Researcher: The target is a nuclear transport factor 2 family protein from Alphaproteobacteria: MADTDKELIVATVTDYMEGIRDGDGARIAHAFYSSVNLNSLDADGNLVLTPRSALEAMANSGTLPPNCSEITHIEINNDMALVKVIIDLPTLHYHDLLTLLRLNVGWKIVSKTYTTINK

The starting nanobody, numbered sequentially, is: EVQLVESGGGLVQPGGSLRLSCAASGFKSKKAAYSWVRQAPGKGLEWIGRITTSGSTRYNPSLKSLVTISRDNSKNTLYLQMNSLRAEDTATYYCARDRLDSDDDIPLFYDIGYWGQGTTVTVSS

Structure prediction before any mutation:
């Protein structure tokens, strides 16, 4: 049961990671619940809520730089999961905290909070 | 209060040109990259391009021949020059302040939360 959930969670996060890698906005959209914001801080420390559709538009533009990513942590509690992803770019890393819920339609990312760290 | 205010939209004939402006105010840091984004009626968002504080630009390859992004740092104002406009360029155009100001990387993400209502461009005879 837990291994089955883990496989489904990894599949969902893989749609996200490969959607970013390959510039495939539809795979990104598939991984997320429809009304999800990407939460971060701007340079002044203000909360920024970026709609998922903005990331999809960037991916679909074919302008994302070469990148690769990995899952560094998975924690599963019943119908909830926390997944950490690092996305590697030429001069910085994105550190994502993804939370997922097991919805009737499957495991979906319902929250992303992230930061960037310069290399 | 931080604001991004787009202007310069309107009705234009096919083949025409238009320059959009985006005035930025209220931000503590003056160093920022900005993007232009559009949304045609019934369609998803489409990223147009971005310009860094230093003036470095990147464009969506499908739009690169049609647009030029520039900025005037003394006025905290961005510009989007559009030429040879077509009916499919009809959209609401938004500017956004990016999280990253790097000439070497294109942003994976951009800040949509700092925009106004957008400015609407209609390309029609």
């Amino acid at each position: 049961m837990a291994d089955t959930d883990k496989e489904l969670i990894v599949a969902t996060v893989t749609d996200y990671m490969e959607g970013i890698r390959d510039g495939d906005g539809a795979r990104i959209a598939h991984a997320f619940y429809s009304s999800v914001n990407l939460n971060s801080l701007d340079a002044d420390g203000n909360l920024v809520l970026t709609p998922r559709s903005a990331l999809e538009a960037m991916a679909n533009s074919g302008t994302l730089p070469p990148n690769c990513s990995e899952i560094t942590h998975i924690e599963i509690n019943n119908d909830m999961a926390l997944v950490k992803v690092i996305i590697d770019l030429p001069t910085l890393h994105y550190h994502d905290l993804l939370t997922l819920l097991r919805l009737n339609v499957g495991w979906k990312i319902v929250s992303k909070t992230y930061t960037t760290i310069n290399k | 209060e931080v604001q991004l205010v787009e202007s310069g939209g309107g009705l234009v004939q096919p083949g025409g040109s238009l320059r959009l402006s985006c005035a930025a105010s209220g931000f503590k840091s003056k160093k920022a990259a900005y993007s232009w984004v559009r949304q045609a009626p019934g369609k998803g968002l489409e990223w147009i391009g971005r310009i860094t504080t230093s003036g470095s630009t990147r464009y969506n390859p499908s739009l690169k021949s049609l647009v030029t992004i520039s900025r005037d740092n003394s006025k905290n104002t961005l510009y989007l020059q559009m030429n040879s406009l077509r009916a499919e360029d009809t959209a609401t155009y938004y500017c956004a302040r990016d999280r990253l100001d790097s000439d070497d990387d294109i942003p994976l993400f951009y800040d949509i939360g700092y925009w106004g209502q957008g400015t609407t461009v209609t390309v029609s005879s």

Modeller: All structures and binding effects here are computed, not measured.

Researcher: What do L108F and F109V do in the binder's CDR3?

Modeller: L108 rests on target L64, L89 and Y94, and F109 on target L38, L55 and Y94. The predicted effect is neutral, so the parent sequence stays. F108 meets target L92 and V109 target M58, while binder Y110 and D111 pick up target Y94, perhaps compensating.

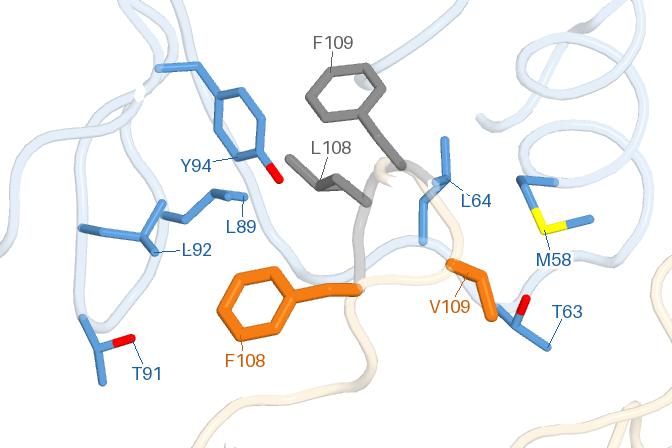
L108F and F109V near target M58, L92 and Y94, with old side chains gray, new ones orange and target residues blue. The close-ups each come from a single predicted structure, whose polar contacts are dashed; only those that persist from model to model count as bonds in the text.

Researcher: And S29H in CDR1, with R99S, L108Y and Y114T in CDR3?

Modeller: S29's backbone hydrogen-bonds to target D44, and R99 bonds to target S40, L41 and T116. L108 covers the target leucines, and binder Y114 grazes target D42. The variant ranks far lower. No reliable pose emerges, so blaming R99's loss is conjecture.

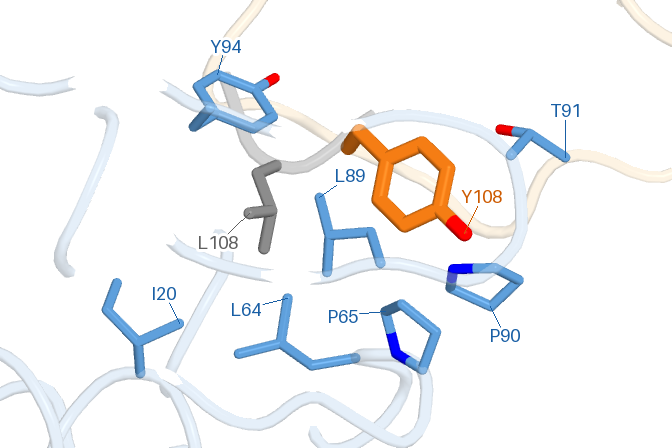
L108Y near target L64, L89 and Y94.

Researcher: What about I106E, L108Y, F109P and Y110D, all in CDR3?

Modeller: I106 touches target P65, L108 and F109 share target Y94, and Y110 lies against target A54 and M58. This variant is predicted to bind better and becomes the parent sequence. The pose shifts: P109 meets target P65, L89 and Y94, D110 touches target M58, and E106 and Y108 make little contact. Proline may reshape the loop, but no change is isolated.

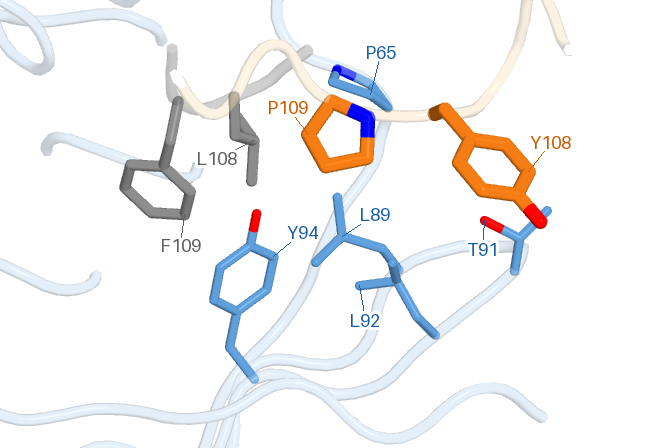
F109P and L108Y beside target P65, L89 and Y94.

Researcher: How does R58I in CDR2 fare with R99K, P107D and D110L?

Modeller: R58 touches target T63, P107 target T91 and D110 target M58, while R99 bonds to target S40, L41, Y114 and T116. The modelled interface deteriorates. L110 reaches target I20, I87 and L89, but K99 lacks the bonds to target L41 and T116, which may outweigh that gain.

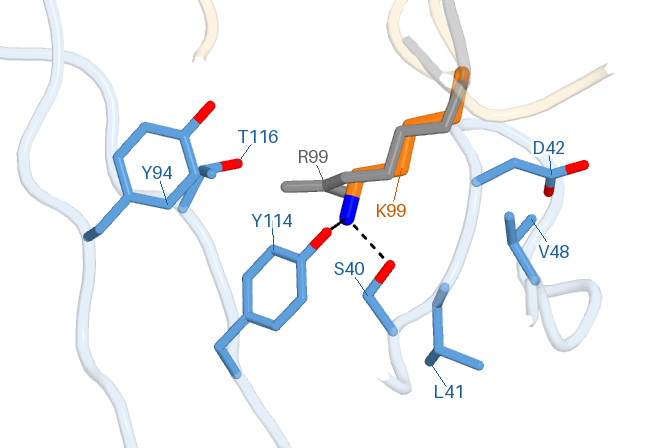
R99K among target S40, L41, Y114 and T116.

Researcher: Suppose we take T53S in CDR2 and D104S in CDR3?

Modeller: Neither old residue has a lasting target contact. The predicted effect is positive, and both changes join the parent sequence. The serines make no stable contact either, so direct interactions don't explain it. The loop may settle differently, since binder P107 gains target M58 and Y108 gains target I20.

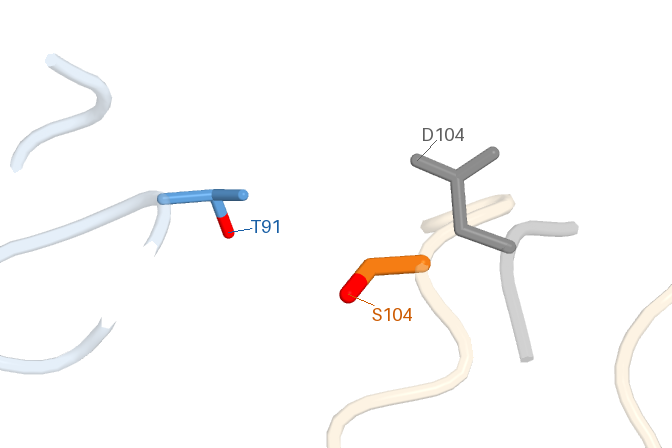
D104S near target T91.

Researcher: What happens with R99F and P107I?

Modeller: R99 hydrogen-bonds to target S40, L41, A43 and T116, and P107 sits on target M58. The pair is predicted to bind much worse, and its placement is uncertain. Phenylalanine cannot supply arginine's side-chain hydrogen bonds, though losing the proline could also matter.

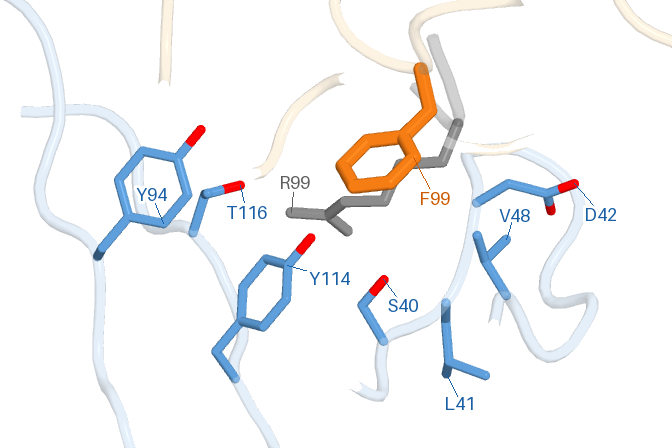
R99F facing target S40, L41 and T116.

Researcher: And R58L alone?

Modeller: In this parent sequence, binder R58 has no consistent partner. The change is predicted to be advantageous and is carried forward. L58 settles against target T63, and binder D101 gains target A43. Leucine probably suits the threonine's methyl group better than a flexible, charged arginine does.

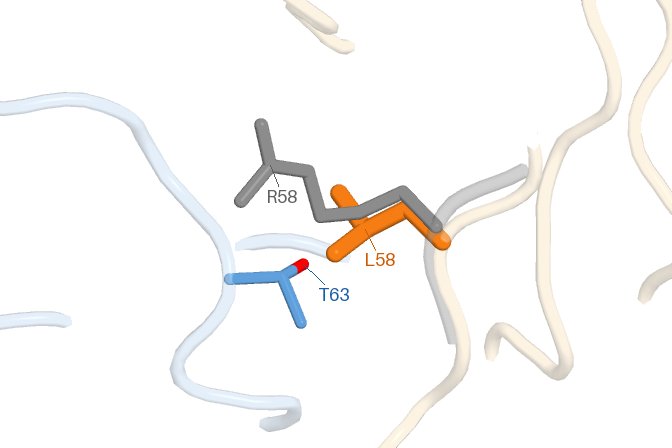
R58L beside target T63.

Researcher: What of L58K, S104D, P107Y and D110L together?

Modeller: L58 touches target T63, P107 target M58, and S104 nothing steadily. D110 now lies against target Y94 and Y114 and forms a salt bridge with target K112. The predicted effect is strongly negative. L110 turns to target I20 and L64, and Y107 to target T91 and L92. Losing both the charge pair and proline's rigidity may be responsible.

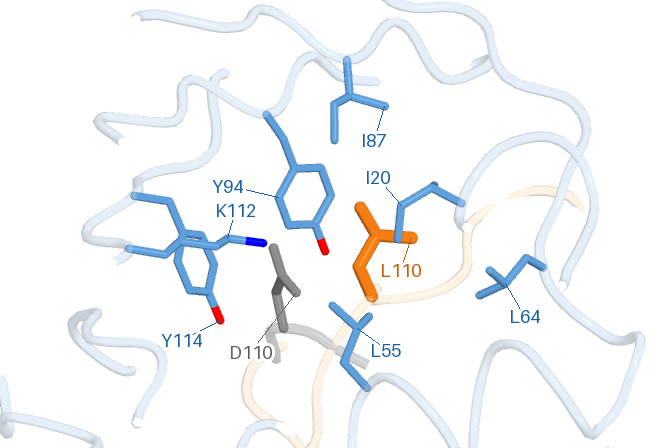
D110L among target I20, L64, Y94 and K112.

Researcher: How about binder S53L, P107Y, Y108F and D110Q?

Modeller: Binder S53 has no regular contact, P107 meets target M58, Y108 nestles among target I20, L64, L89 and Y94, and D110 pairs with target K112. This ranks much lower. F108 keeps a similar hydrophobic setting, but Y107 only skims the target and Q110 replaces the salt bridge with a hydrogen bond. Either could contribute.

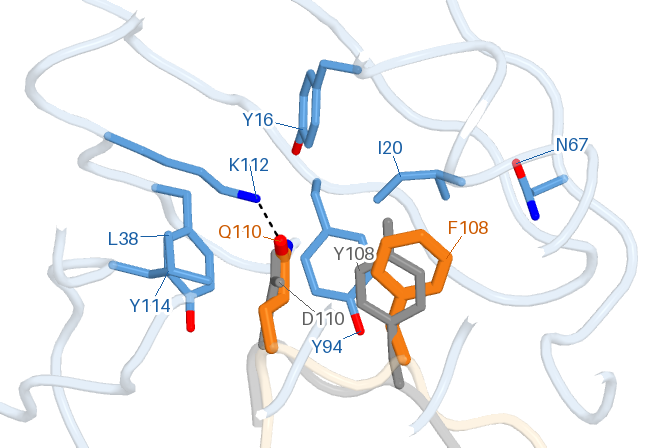
D110Q and Y108F near target I20, Y94 and K112.

Researcher: What does P107M do by itself?

Modeller: P107 leans on target M58, and the change is predicted to be severely damaging. M107 keeps that contact and adds target T63, yet binder R99 loses its bond to target T116. Because proline restricts the backbone, its likely job is holding CDR3 in shape, which extra packing cannot replace.

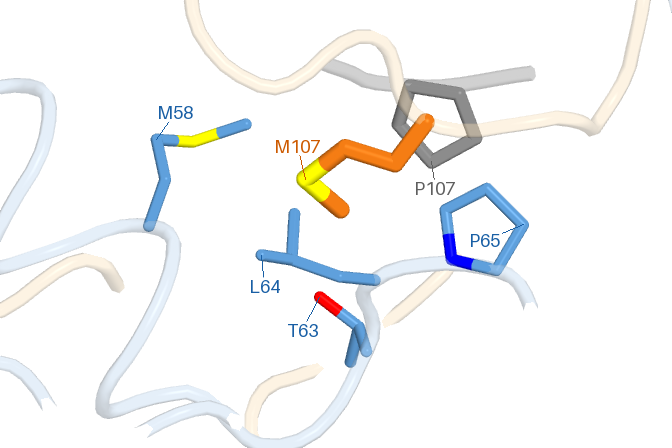
P107M next to target M58 and T63.

Researcher: And D111Q, further along CDR3?

Modeller: D111 touches target Y94 and hydrogen-bonds to it. Predicted binding is worse. Q111 moves to target M58, and binder R99 loses its bond to target S40. The short carboxylate seems better placed to engage the tyrosine than the longer amide.

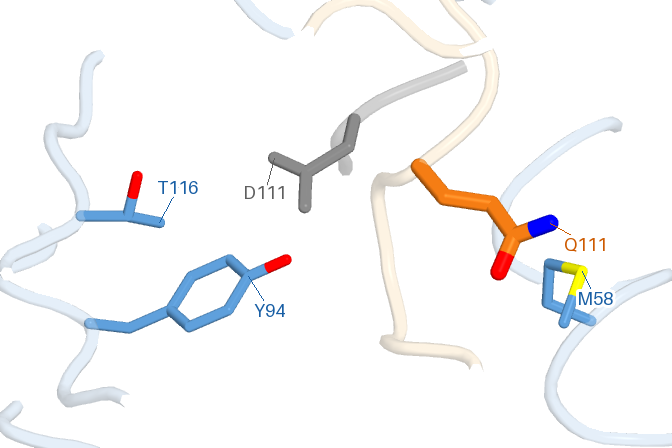
D111Q with target M58 and Y94.

Researcher: What follows from P109F with D110Q?

Modeller: P109 contacts target L55, M58 and L64, while D110 pairs with target K112. The variant ranks lower. F109 reaches target L89 and Y94, but Q110 is left with only target M58. The ring's packing probably fails to repay the lost salt bridge, although the changes aren't separated.

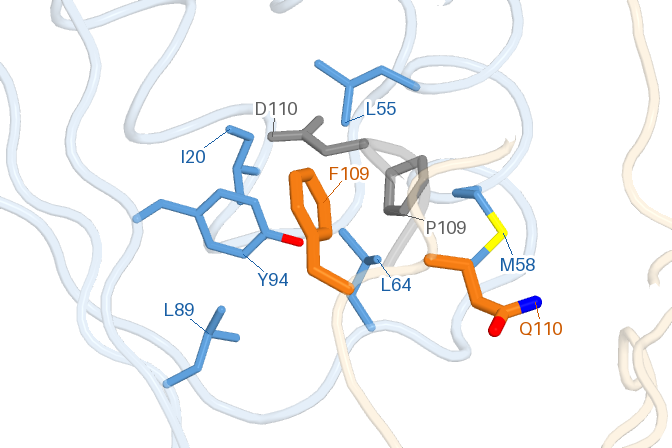
P109F and D110Q near target L55, M58, L89 and Y94.

Researcher: And if P109F comes with P107Y instead?

Modeller: Both prolines touch target M58. The modelled interface deteriorates sharply. Y107 retains that contact and F109 reaches target I20, I87, L89 and Y94, while binder R99 loses target A43 and V48. Replacing both prolines with bulky rings plausibly distorts the loop.

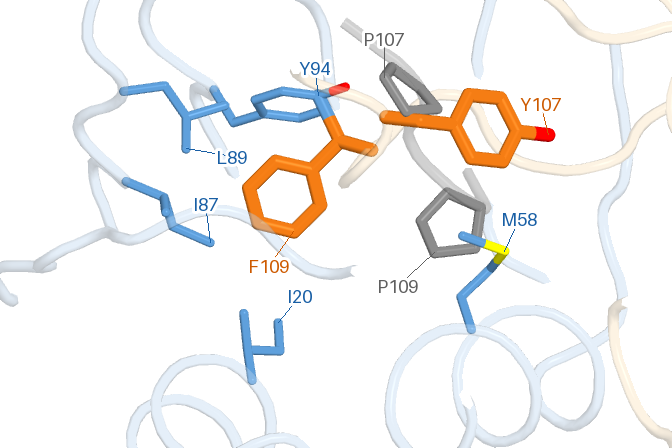
P109F and P107Y around target I20, M58 and Y94.

Researcher: How do R99K, E106D, Y108V and P109F fare?

Modeller: R99 bonds around target S40. E106 now hydrogen-bonds to target T91 and touches target P65, L89 and P90, while Y108 and P109 share target L64. The variant is predicted to bind far worse. F109 packs broadly, but D106 disengages, V108 loses target I20, L64 and L89, and K99 misses target L41 and T116. Shorter side chains may lack the reach.

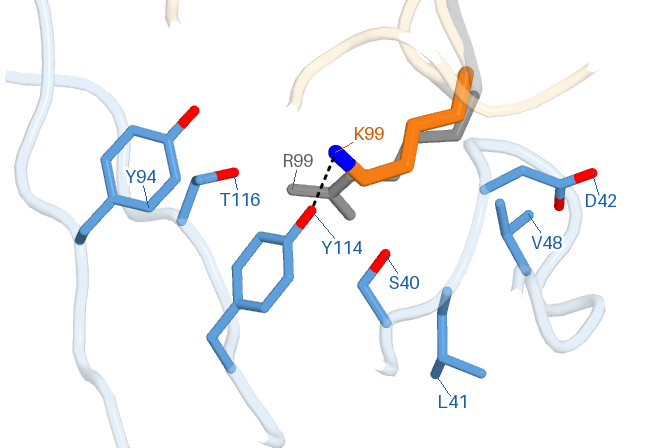
R99K near target S40, D42, V48 and Y114.

Researcher: What about S104H and Y108D?

Modeller: S104 has no stable partner, whereas Y108 occupies the hydrophobic patch around target I20 and L89. The predicted effect is heavily negative. H104 remains unengaged, and D108 keeps only target Y94. A small, charged side chain is probably a poor match for that greasy surface.

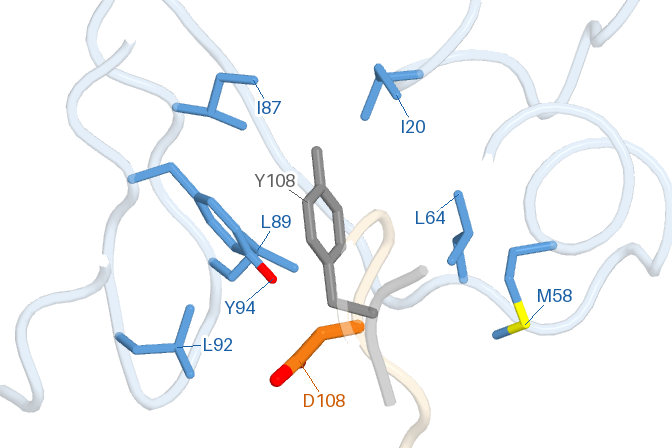
Y108D amid target I20, L64, L89 and Y94.

Researcher: What does the binder change Y114M do?

Modeller: This CDR3 tyrosine lies against target D42 and V48, hydrogen-bonding to the aspartate. The variant ranks far below the parent sequence. M114 merely brushes target V48, and binder R99 loses its packing against both target residues. The tyrosine likely offers a hydroxyl to the acid and a ring that helps position R99.

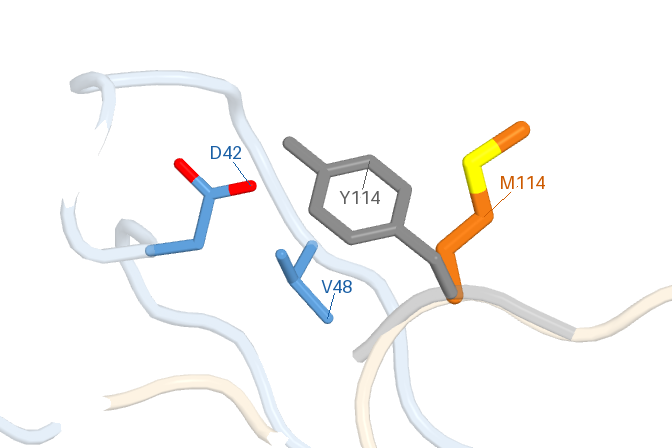
Binder Y114M beside target D42 and V48.

Researcher: And L58Y, with D101I, Y108F and D111G in CDR3?

Modeller: L58 touches target T63, D101 target A43, and both Y108 and D111 target Y94. The combination is predicted to be highly damaging. Without a trustworthy pose, contacts cannot explain it, though glycine might loosen the loop.

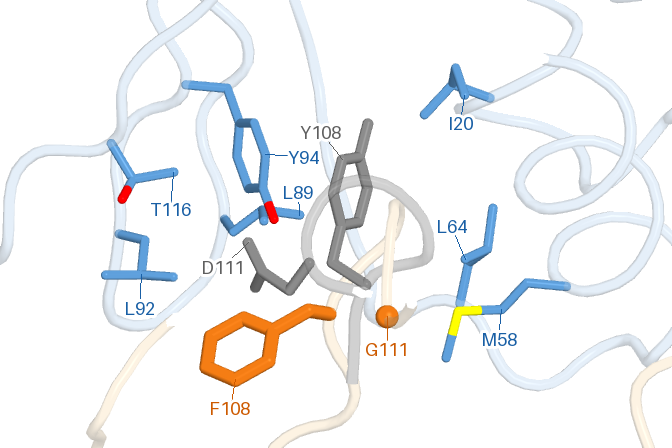
Y108F and D111G near target I20, L89 and Y94.

Researcher: What about Y59G in CDR2, with Y108H, D110T and Y114E?

Modeller: Y59 grazes target T63, Y108 fills the hydrophobic patch, D110 pairs with target K112, and binder Y114 bonds to target D42. The predicted effect is negative. In a shifted pose, H108 has no firm contact, T110 moves to target M58, and E114 sits near target D42. Repulsion between those acids may add to the lost packing and salt bridge.

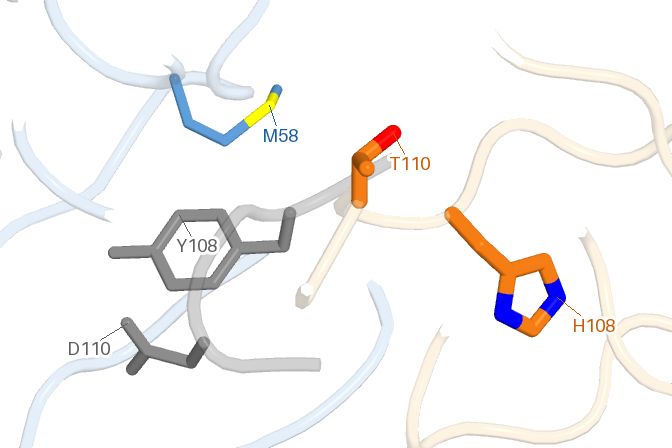
D110T and Y108H with target M58.

Researcher: Which design comes out best overall?

Modeller: The one carrying T53S, R58L, D104S, I106E, L108Y, F109P and Y110D. It is predicted to bind far better than the start, with a confidently modelled interface: EVQLVESGGGLVQPGGSLRLSCAASGFKSKKAAYSWVRQAPGKGLEWIGRITSSGSTLYNPSLKSLVTISRDNSKNTLYLQMNSLRAEDTATYYCARDRLDSDSDEPYPDDIGYWGQGTTVTVSS

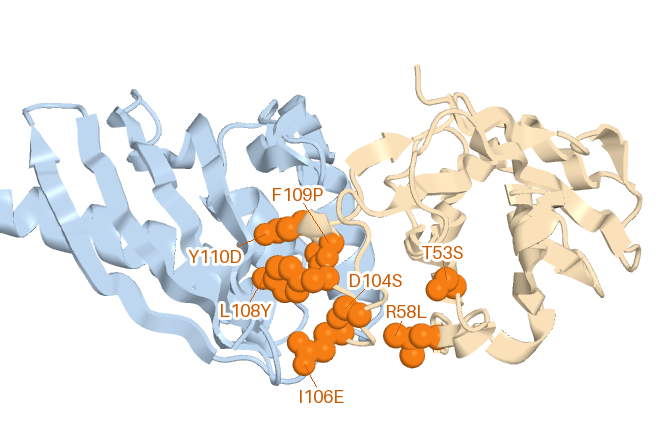
The whole final complex, with the target pale blue, the binder pale orange and side chains that differ from the start as orange spheres.

Researcher: So what does this target want from a binder?

Modeller: The predictions favor a CDR3 that combines polar anchors with a shaped hydrophobic tip. Arginine at binder 99 bonds to target S40, L41 and T116, and tyrosine at binder 114 engages target D42. Acidic side chains at binder 106, 110 and 111 meet target T91, K112 and Y94 respectively. At the tip, Y108 covers target I20, L64, L89 and Y94, flanked by prolines against target M58. Outside that loop, leucine at binder 58 suits target T63, and framework W47 also rests there.

Single changes support binder L58, P107, D111 and Y114 most directly, while the other preferences are inferred from contacts and combined changes. The predictions argue against replacing R99, putting a small or charged residue at 108, removing the charge at 110, or trading the prolines for larger side chains, even when those add hydrophobic contacts.